# A nanobody on the helical face of a cyanobacterial protein

The surface this nanobody covers is mostly helical, a stretch where glutamates and glutamines alternate with small alanines and glycines. It belongs to a pyridoxamine 5'-phosphate oxidase N-terminal domain-containing protein from Cyanophyceae. Every structure here is predicted, and every statement about binding rests on calculation rather than measurement.

Target sequence: MPKLSSEKLHQLYHDFTKQFKSVVLATTSEIGEPQASYAPCVMDKARNIYVFVSGLSAHTQNLTTTGKVSALFVQDESQTTQMFARQRLSYSCTASLLERDSELWQAIAQQFEARFGSIVELMIGLPDFRIFQLRPHSGRFVLGFGAAYDIDPNDLSQLIDRKEDNDQTEGG

Starting nanobody: DVQLQESGGGLVQAGGSLRLSCAASGSIFSLNSMGWWRQAPGKEREFVARITSSGRIYLADSVKGRFTISIDSAENTLALQMNRLKPEDTAVYYCFATRNDTYWGQGTQVTVSS

Computed backbone of the complex, before any changes:
């Protein structure tokens, strides 16, 4: 494949998450039992991910007790031509509960209402619903074969240009 | 798109009252929520109040007991009644509304003199 310009690559990275209203979560219990799940989400300009979750769910227990999660955005199968090269973005994150009625909570609740409509108003009024902030500290963005990039841990808006990594096909 | 226009700002002595209004271009009943944020010079925007489509009200701790948010359905406006004003309430007050996005008014200045 021809190598993408840095500007075009970063534009694709920045735009990738815009197609998603939810994120896949990988959490673990305190004893290390893995859990796959998903949650509706919004993102801020610093690329923090906010998830709206029920306090009754296993992933909420795991977020609370471990403070750790891997967040995955994966292109829909119907839009994927080659399944071995499916486009995706993952972040390793620290998770923190938003204090209910704090300024940050109000700003994020407002974004959820704008994105998801009146269903949010019903659910956010239930005392067991929570918003977690997922703060990325590392990640990986895959566009296809030979196009896999690490996220810069010092600037989440930037990808690391590693020629050796991009000279080899991404392993599934 | 939702167009929003604030009015009712001005200069008031500490301890006084002001009533802000926010007119919306479409029916306020088609919105998910409406509310107010404010920004004092040199500071970040600060949450003030929000009212949802079901009538649930959220108020910042700094304004509880002094500010009341309400909807006037006949005038199709959002109101913020501000009582017992303090100099620290001095700010530009921005109306917002949510539907498929967050929409903002241009802001109205409130100045509270000591």
């Amino acid at each position: 494949m021809p190598k993408l310009s840095s500007e075009k690559l970063h534009q694709l990275y920045h735009d990738f998450t815009k197609q998603f209203k939810s994120v896949v979560l990988a959490t673990t219990s305190e004893i290390g039992e893995p859990q796959a799940s998903y949650a509706p989400c919004v993102m801020d300009k610093a690329r923090n991910i906010y998830v709206f979750v029920s306090g009754l769910s296993a992933h909420t227990q795991n977020l609370t007790t471990t403070g750790k999660v891997s967040a995955l955005f994966v292109q829909d199968e119907s839009q994927t031509t080659q399944m071995f090269a499916r486009q995706r973005l993952s972040y390793s994150c620290t998770a923190s509960l938003l204090e209910r009625d704090s300024e940050l909570w109000q700003a994020i609740a407002q974004q959820f209402e704008a994105r998801f409509g009146s269903i949010v108003e019903l659910m956010i009024g239930l005392p067991d619903f929570r918003i977690f902030q997922l703060r990325p500290h590392s990640g990986r963005f895959v566009l296809g074969f030979g196009a896999a990039y690490d996220i810069d841990p010092n600037d989440l808006s930037q990808l690391i240009d590693r020629k050796e990594d991009n000279d080899q096909t991404e392993g599934g | 798109d939702v167009q929003l226009q604030e009015s009712g700002g001005g200069l008031v002595q500490a301890g006084g009252s002001l009533r802000l209004s926010c007119a919306a271009s479409g029916s306020i009943f088609s919105l998910n929520s409406m509310g107010w944020w404010r920004q004092a010079p040199g500071k970040e925007r600060e949450f003030v109040a929000r009212i949802t489509s079901s009538g649930r009200i959220y108020l910042a701790d700094s304004v509880k007991g002094r500010f009341t948010i309400s909807i006037d359905s006949a005038e199709n406006t959002l109101a913020l009644q501000m009582n017992r004003l303090k100099p620290e309430d001095t700010a530009v007050y921005y109306c917002f509304a949510t539907r498929n996005d967050t929409y903002w008014g241009q802001g109205t200045q409130v100045t509270v003199s000591s």

Numbering runs sequentially along each chain, without an antibody numbering scheme. At the start, the binder's framework residues W37 and F47 meet the target between E103 and Q110. CDR1 lies by the target's E113, G117 and S118, CDR2 reaches from W105 to E121, and CDR3 rests against Q110 and A114. Each trial makes one mutation in the binder and is compared with the best design so far.

## CDR2 beside W105 and Q106

Trial 1 changes Y to L at position 58, and predicted binding is much weaker. The tyrosine lies against the target's W105 and Q106, whereas the leucine variant cannot be placed reliably on the target. A broad aromatic ring probably covers this patch in a way a shorter, branched side chain cannot. Y58 stays.

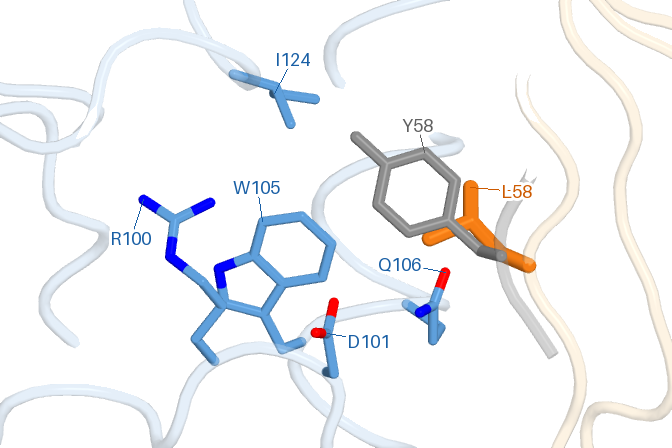
Y to L at position 58 near the target's W105 and Q106, with the old side chain gray, the new one orange and target residues blue. In every panel, a dashed line is a polar contact in that particular model; the text goes by what most predictions agree on, which may be fewer bonds.

## CDR3 beside A114

With T to L at position 102, trial 2 is predicted to destabilize the complex greatly. The threonine only grazes the target's Q110 and A114, and with leucine no dependable binding arrangement emerges. So faint a contact hardly explains the loss, though threonine's hydroxyl or compact shape may support the loop. T102 is kept.

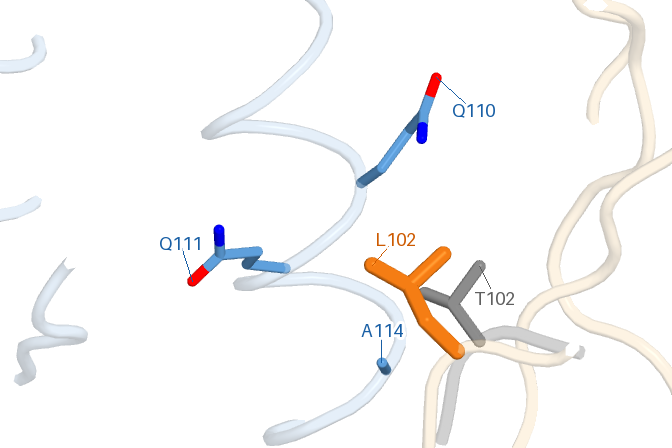
T to L at position 102, with the target's Q110, Q111 and A114.

In trial 3, N to G at position 100, the modelled interaction gets stronger. Asparagine only brushes the target's A114, but glycine forms a backbone-to-backbone hydrogen bond with it. The binder's R50 also settles against the target's E113. Glycine allows backbone angles that other residues resist, which may let the loop approach comfortably. This becomes the best design so far.

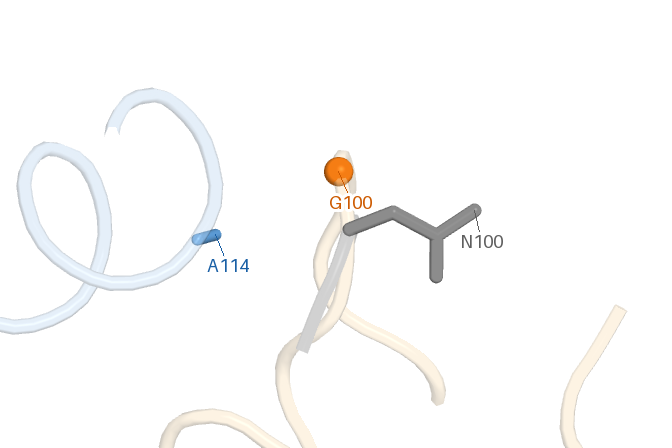
N to G at position 100, with the target's A114.

Next door, trial 4 changes R to Y at position 99 and leaves predicted binding about the same. Both residues make only marginal contact with the target's A114. Since a positive charge and an aromatic ring serve equally well, this side chain seems to contribute little to recognition. The mutation is not carried forward.

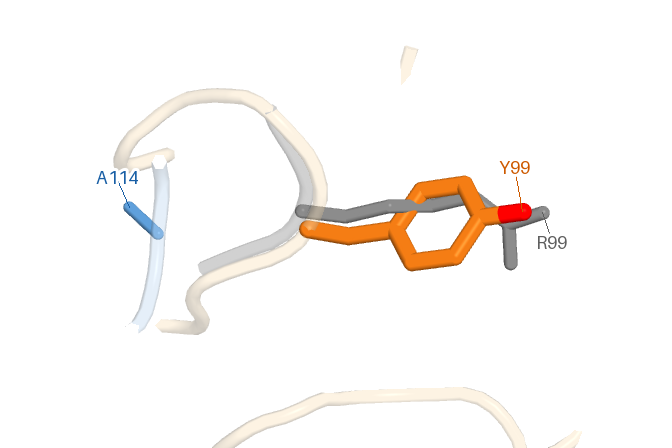
R to Y at position 99, with the target's A114.

## CDR2 beside E121

Trial 5, S to R at position 53, is predicted to stabilize the complex. Serine's hydrogen bond to the target's E121 gives way to a glancing contact, while the binder's R56 comes to rest against the target's G125. The benefit may come from that adjustment or from placing positive charge near an acidic surface, although no salt bridge appears. R53 joins G100 in the best design so far.

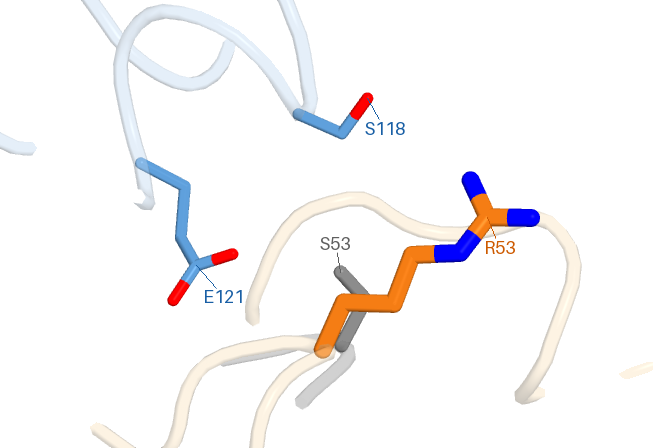
S to R at position 53, with the target's S118 and E121.

## CDR3 across Q110 and A114

Trial 6 changes F to Y at position 96, and the modelled interaction gets much weaker. Either ring lies against the target's Q110. Elsewhere, the binder's S54 gains a backbone hydrogen bond to E121, but its R50 loses one to the backbone of the target's Q106, a bond the best design so far has acquired. The added hydroxyl may be hard to accommodate here, shifting the neighbouring contacts. F96 remains.

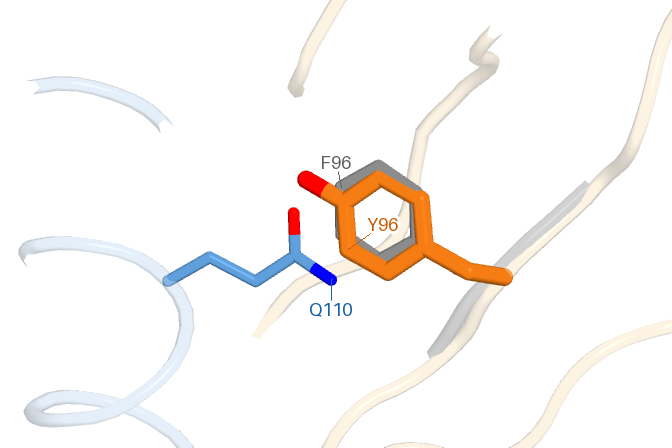
F to Y at position 96, with the target's Q110.

Trial 7 tests F to D at the same position, and predicted binding is far weaker. The ring that covers the target's Q110 is gone, and the prediction no longer settles on a trustworthy complex. Aspartate is small and brings negative charge toward an acidic helix. Together with the tyrosine result, this suggests a need for a fully nonpolar ring, and F96 is retained.

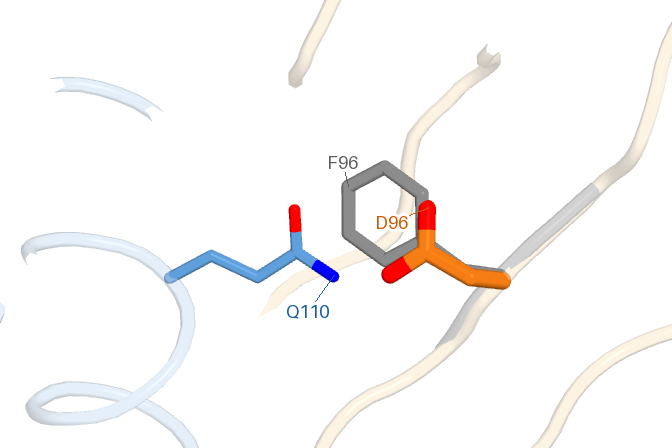
F to D at position 96, laid onto the earlier design's pose, with the target's Q110.

T to V at position 98, in trial 8, is predicted to destabilize the complex severely. Threonine sits against the target's A114, and valine touches E113 as well, yet the binder's R50 loses its bond to the Q106 backbone. The two side chains are similar in size, so a methyl group in place of the hydroxyl may disturb the fit beside E113. The mutation is dropped.

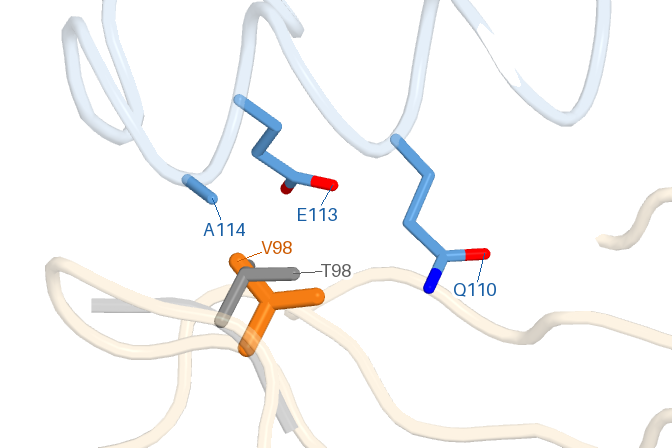
T to V at position 98, with the target's Q110, E113 and A114.

In trial 9, T to G at position 98, predicted binding is essentially unchanged. Contact with the target's A114 fades, and the surroundings rearrange. The binder's N32 bonds to the A114 backbone, R50 leans on Q110, and the S54 backbone bonds to E121. Meanwhile, S33 loses its hydrogen bond to E113 and R56 leaves G125. Gains and losses appear to cancel. Threonine's hydroxyl is therefore dispensable, and valine's problem is more likely its extra nonpolar bulk. T98 stays.

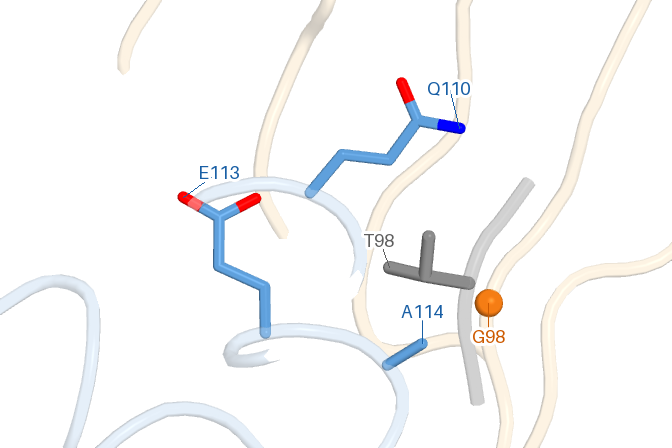
T to G at position 98, with the target's Q110, E113 and A114.

## CDR1 and CDR2 around E113

Trial 10 changes N to V at position 32, and predicted binding is stronger. Asparagine hydrogen-bonds to the backbone of the target's E113 and touches G117. Valine gives up the bond but nestles against E113, G117 and E121, and the binder's R53 gains a hydrogen bond to S118. A glycine leaves a shallow hollow on a protein surface, which a compact nonpolar group plausibly fills well. V32 enters the best design so far.

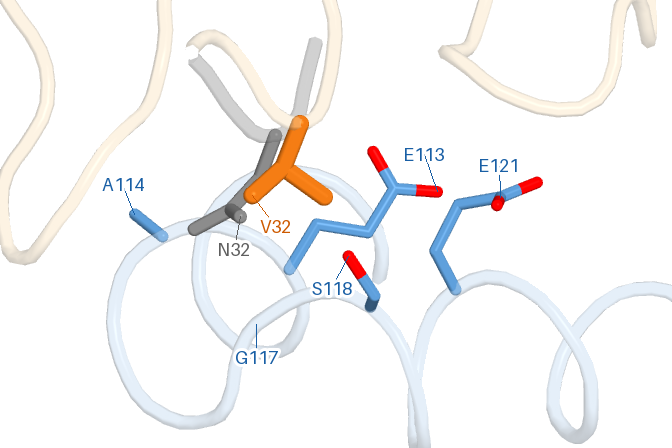
N to V at position 32, with the target's E113, A114, G117, S118 and E121.

With R to G at position 50, in trial 11, the modelled interaction gets far weaker. Arginine hydrogen-bonds to both the side chain and the backbone of the target's Q106 and forms a salt bridge with E113. Glycine can supply none of this, and the binder's placement becomes uncertain. The arginine probably anchors the interface by linking separate turns of the helix, and it is kept.

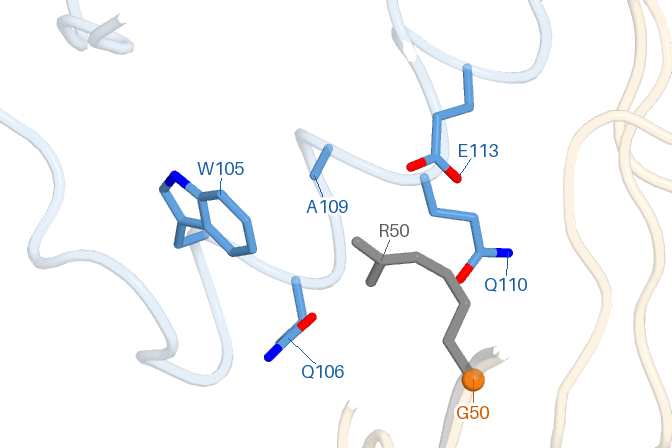
R to G at position 50, laid onto the earlier design's pose, with the target's W105, Q106, A109, Q110 and E113.

## The loops facing Q110 to L122

Trial 12, G to Y at position 100, is predicted to destabilize the complex. The backbone hydrogen bond to the target's A114 survives, but the binder's R53 loses its bond to S118. The ring adds no new contact and may strain the loop enough to affect distant residues. G100 stays.

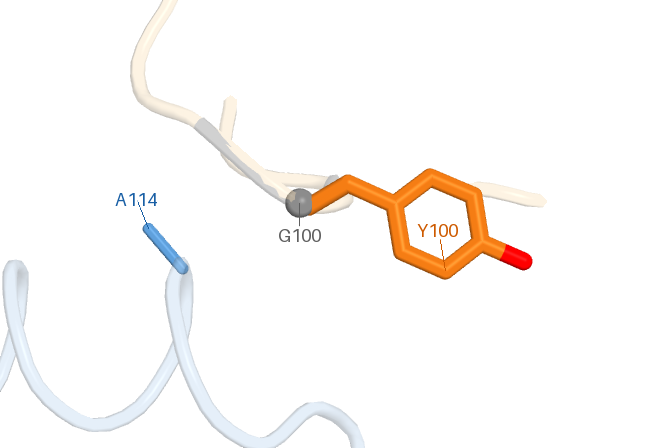
G to Y at position 100, with the target's A114.

For G to R at position 100, in trial 13, predicted binding is much weaker. The backbone bond to the target's A114 again persists, while the binder's R50 loses its hold on the Q106 backbone. That A114 bond alone therefore cannot explain glycine's advantage. With asparagine, tyrosine and arginine all faring worse, flexibility or the absence of a side chain is the likelier reason. Glycine is retained.

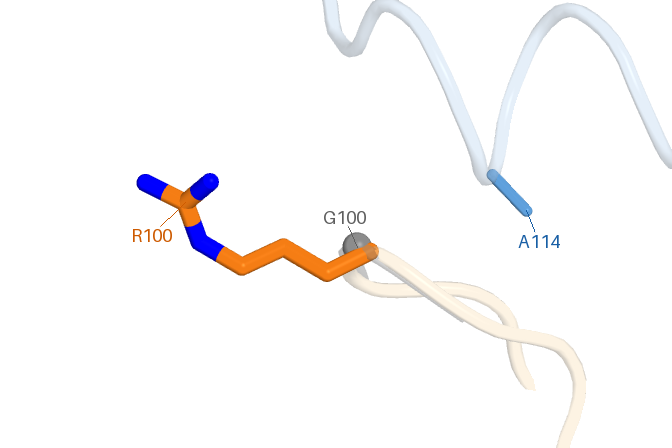
G to R at position 100, with the target's A114.

Trial 14 changes S to F at position 54, and the modelled interaction gets much weaker. Serine hydrogen-bonds to the target's E121. Phenylalanine instead lies against E121 and L122, and the binder's R56 loses contact with G125. The new nonpolar contact apparently cannot make up for depriving a carboxylate of its partner and displacing a neighbour. S54 remains.

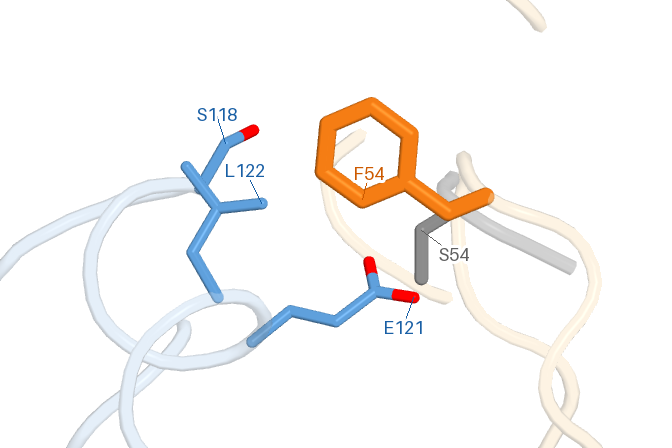
S to F at position 54, with the target's S118, E121 and L122.

T to V at position 102, in trial 15, is predicted to destabilize the complex markedly. Valine presses on the target's Q110, which threonine only skims, but the binder's R50 loses its bond to the Q106 backbone. Valine nearly matches threonine in shape, and leucine also fares badly, so the hydroxyl seems to matter, though the contacts do not show how. The mutation is discarded.

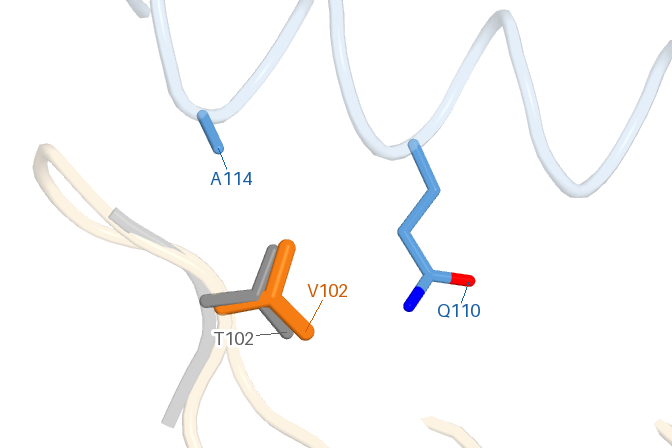
T to V at position 102, with the target's Q110 and A114.

In trial 16, V to R at position 32, predicted binding is far weaker. Valine fits against the target's E113, G117 and E121, whereas the arginine variant yields no reliable complex. Despite the glutamates on either side, the space over G117 is probably too tight for so long a side chain. V32 is kept.

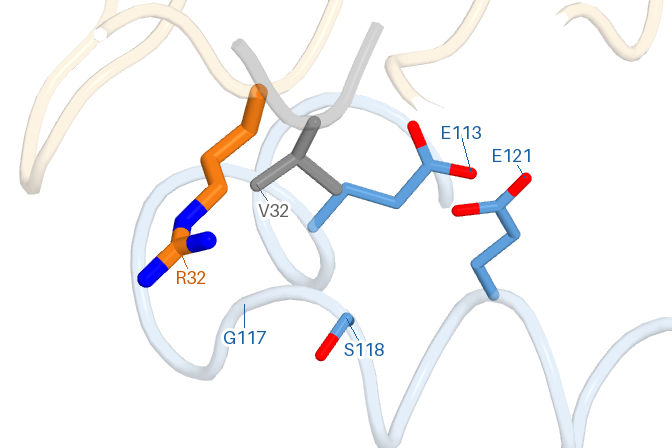
V to R at position 32, with the target's E113, G117, S118 and E121.

## The whole interface

The best design overall comes from trial 10 and carries N to V at position 32, S to R at position 53 and N to G at position 100. Its interface is modelled with confidence, and its predicted binding is much stronger than that of the starting nanobody.

Final nanobody: DVQLQESGGGLVQAGGSLRLSCAASGSIFSLVSMGWWRQAPGKEREFVARITRSGRIYLADSVKGRFTISIDSAENTLALQMNRLKPEDTAVYYCFATRGDTYWGQGTQVTVSS

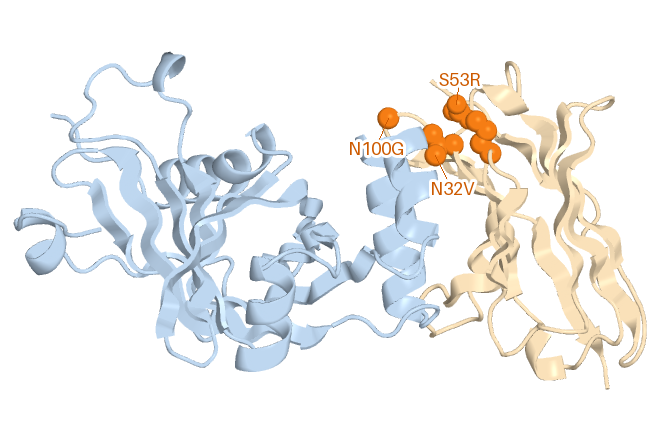
The final complex, with the target pale blue, the binder pale orange and side chains that differ from the start shown as orange spheres.

The predictions favor a binder with arginine at position 50, bridging the target's Q106 and E113. Its bond to the Q106 backbone disappears in several variants with much weaker predicted binding, although it may signal a good fit rather than cause one. They also favor aromatic cover along the helix, with Y58 against the target's W105 and Q106, and F96 against Q110. The binder's W37, F47, S33, T52 and R56 contribute contacts too, but are untested.

Near the target's A114 and G117, the preference is for small residues: valine at binder position 32, glycine at 100, and threonine or glycine at 98. Near S118 and E121 it is for polar partners, arginine at 53 and serine at 54. Position 99 accepts either arginine or tyrosine.

The predictions argue against long or bulky side chains at 32, 54 and 100, polar groups at 96, valine at 98, nonpolar replacements for T102, and loss of R50 or the ring at 58. On this surface, added nonpolar contact appears to help only when the surrounding hydrogen bonds stay in place.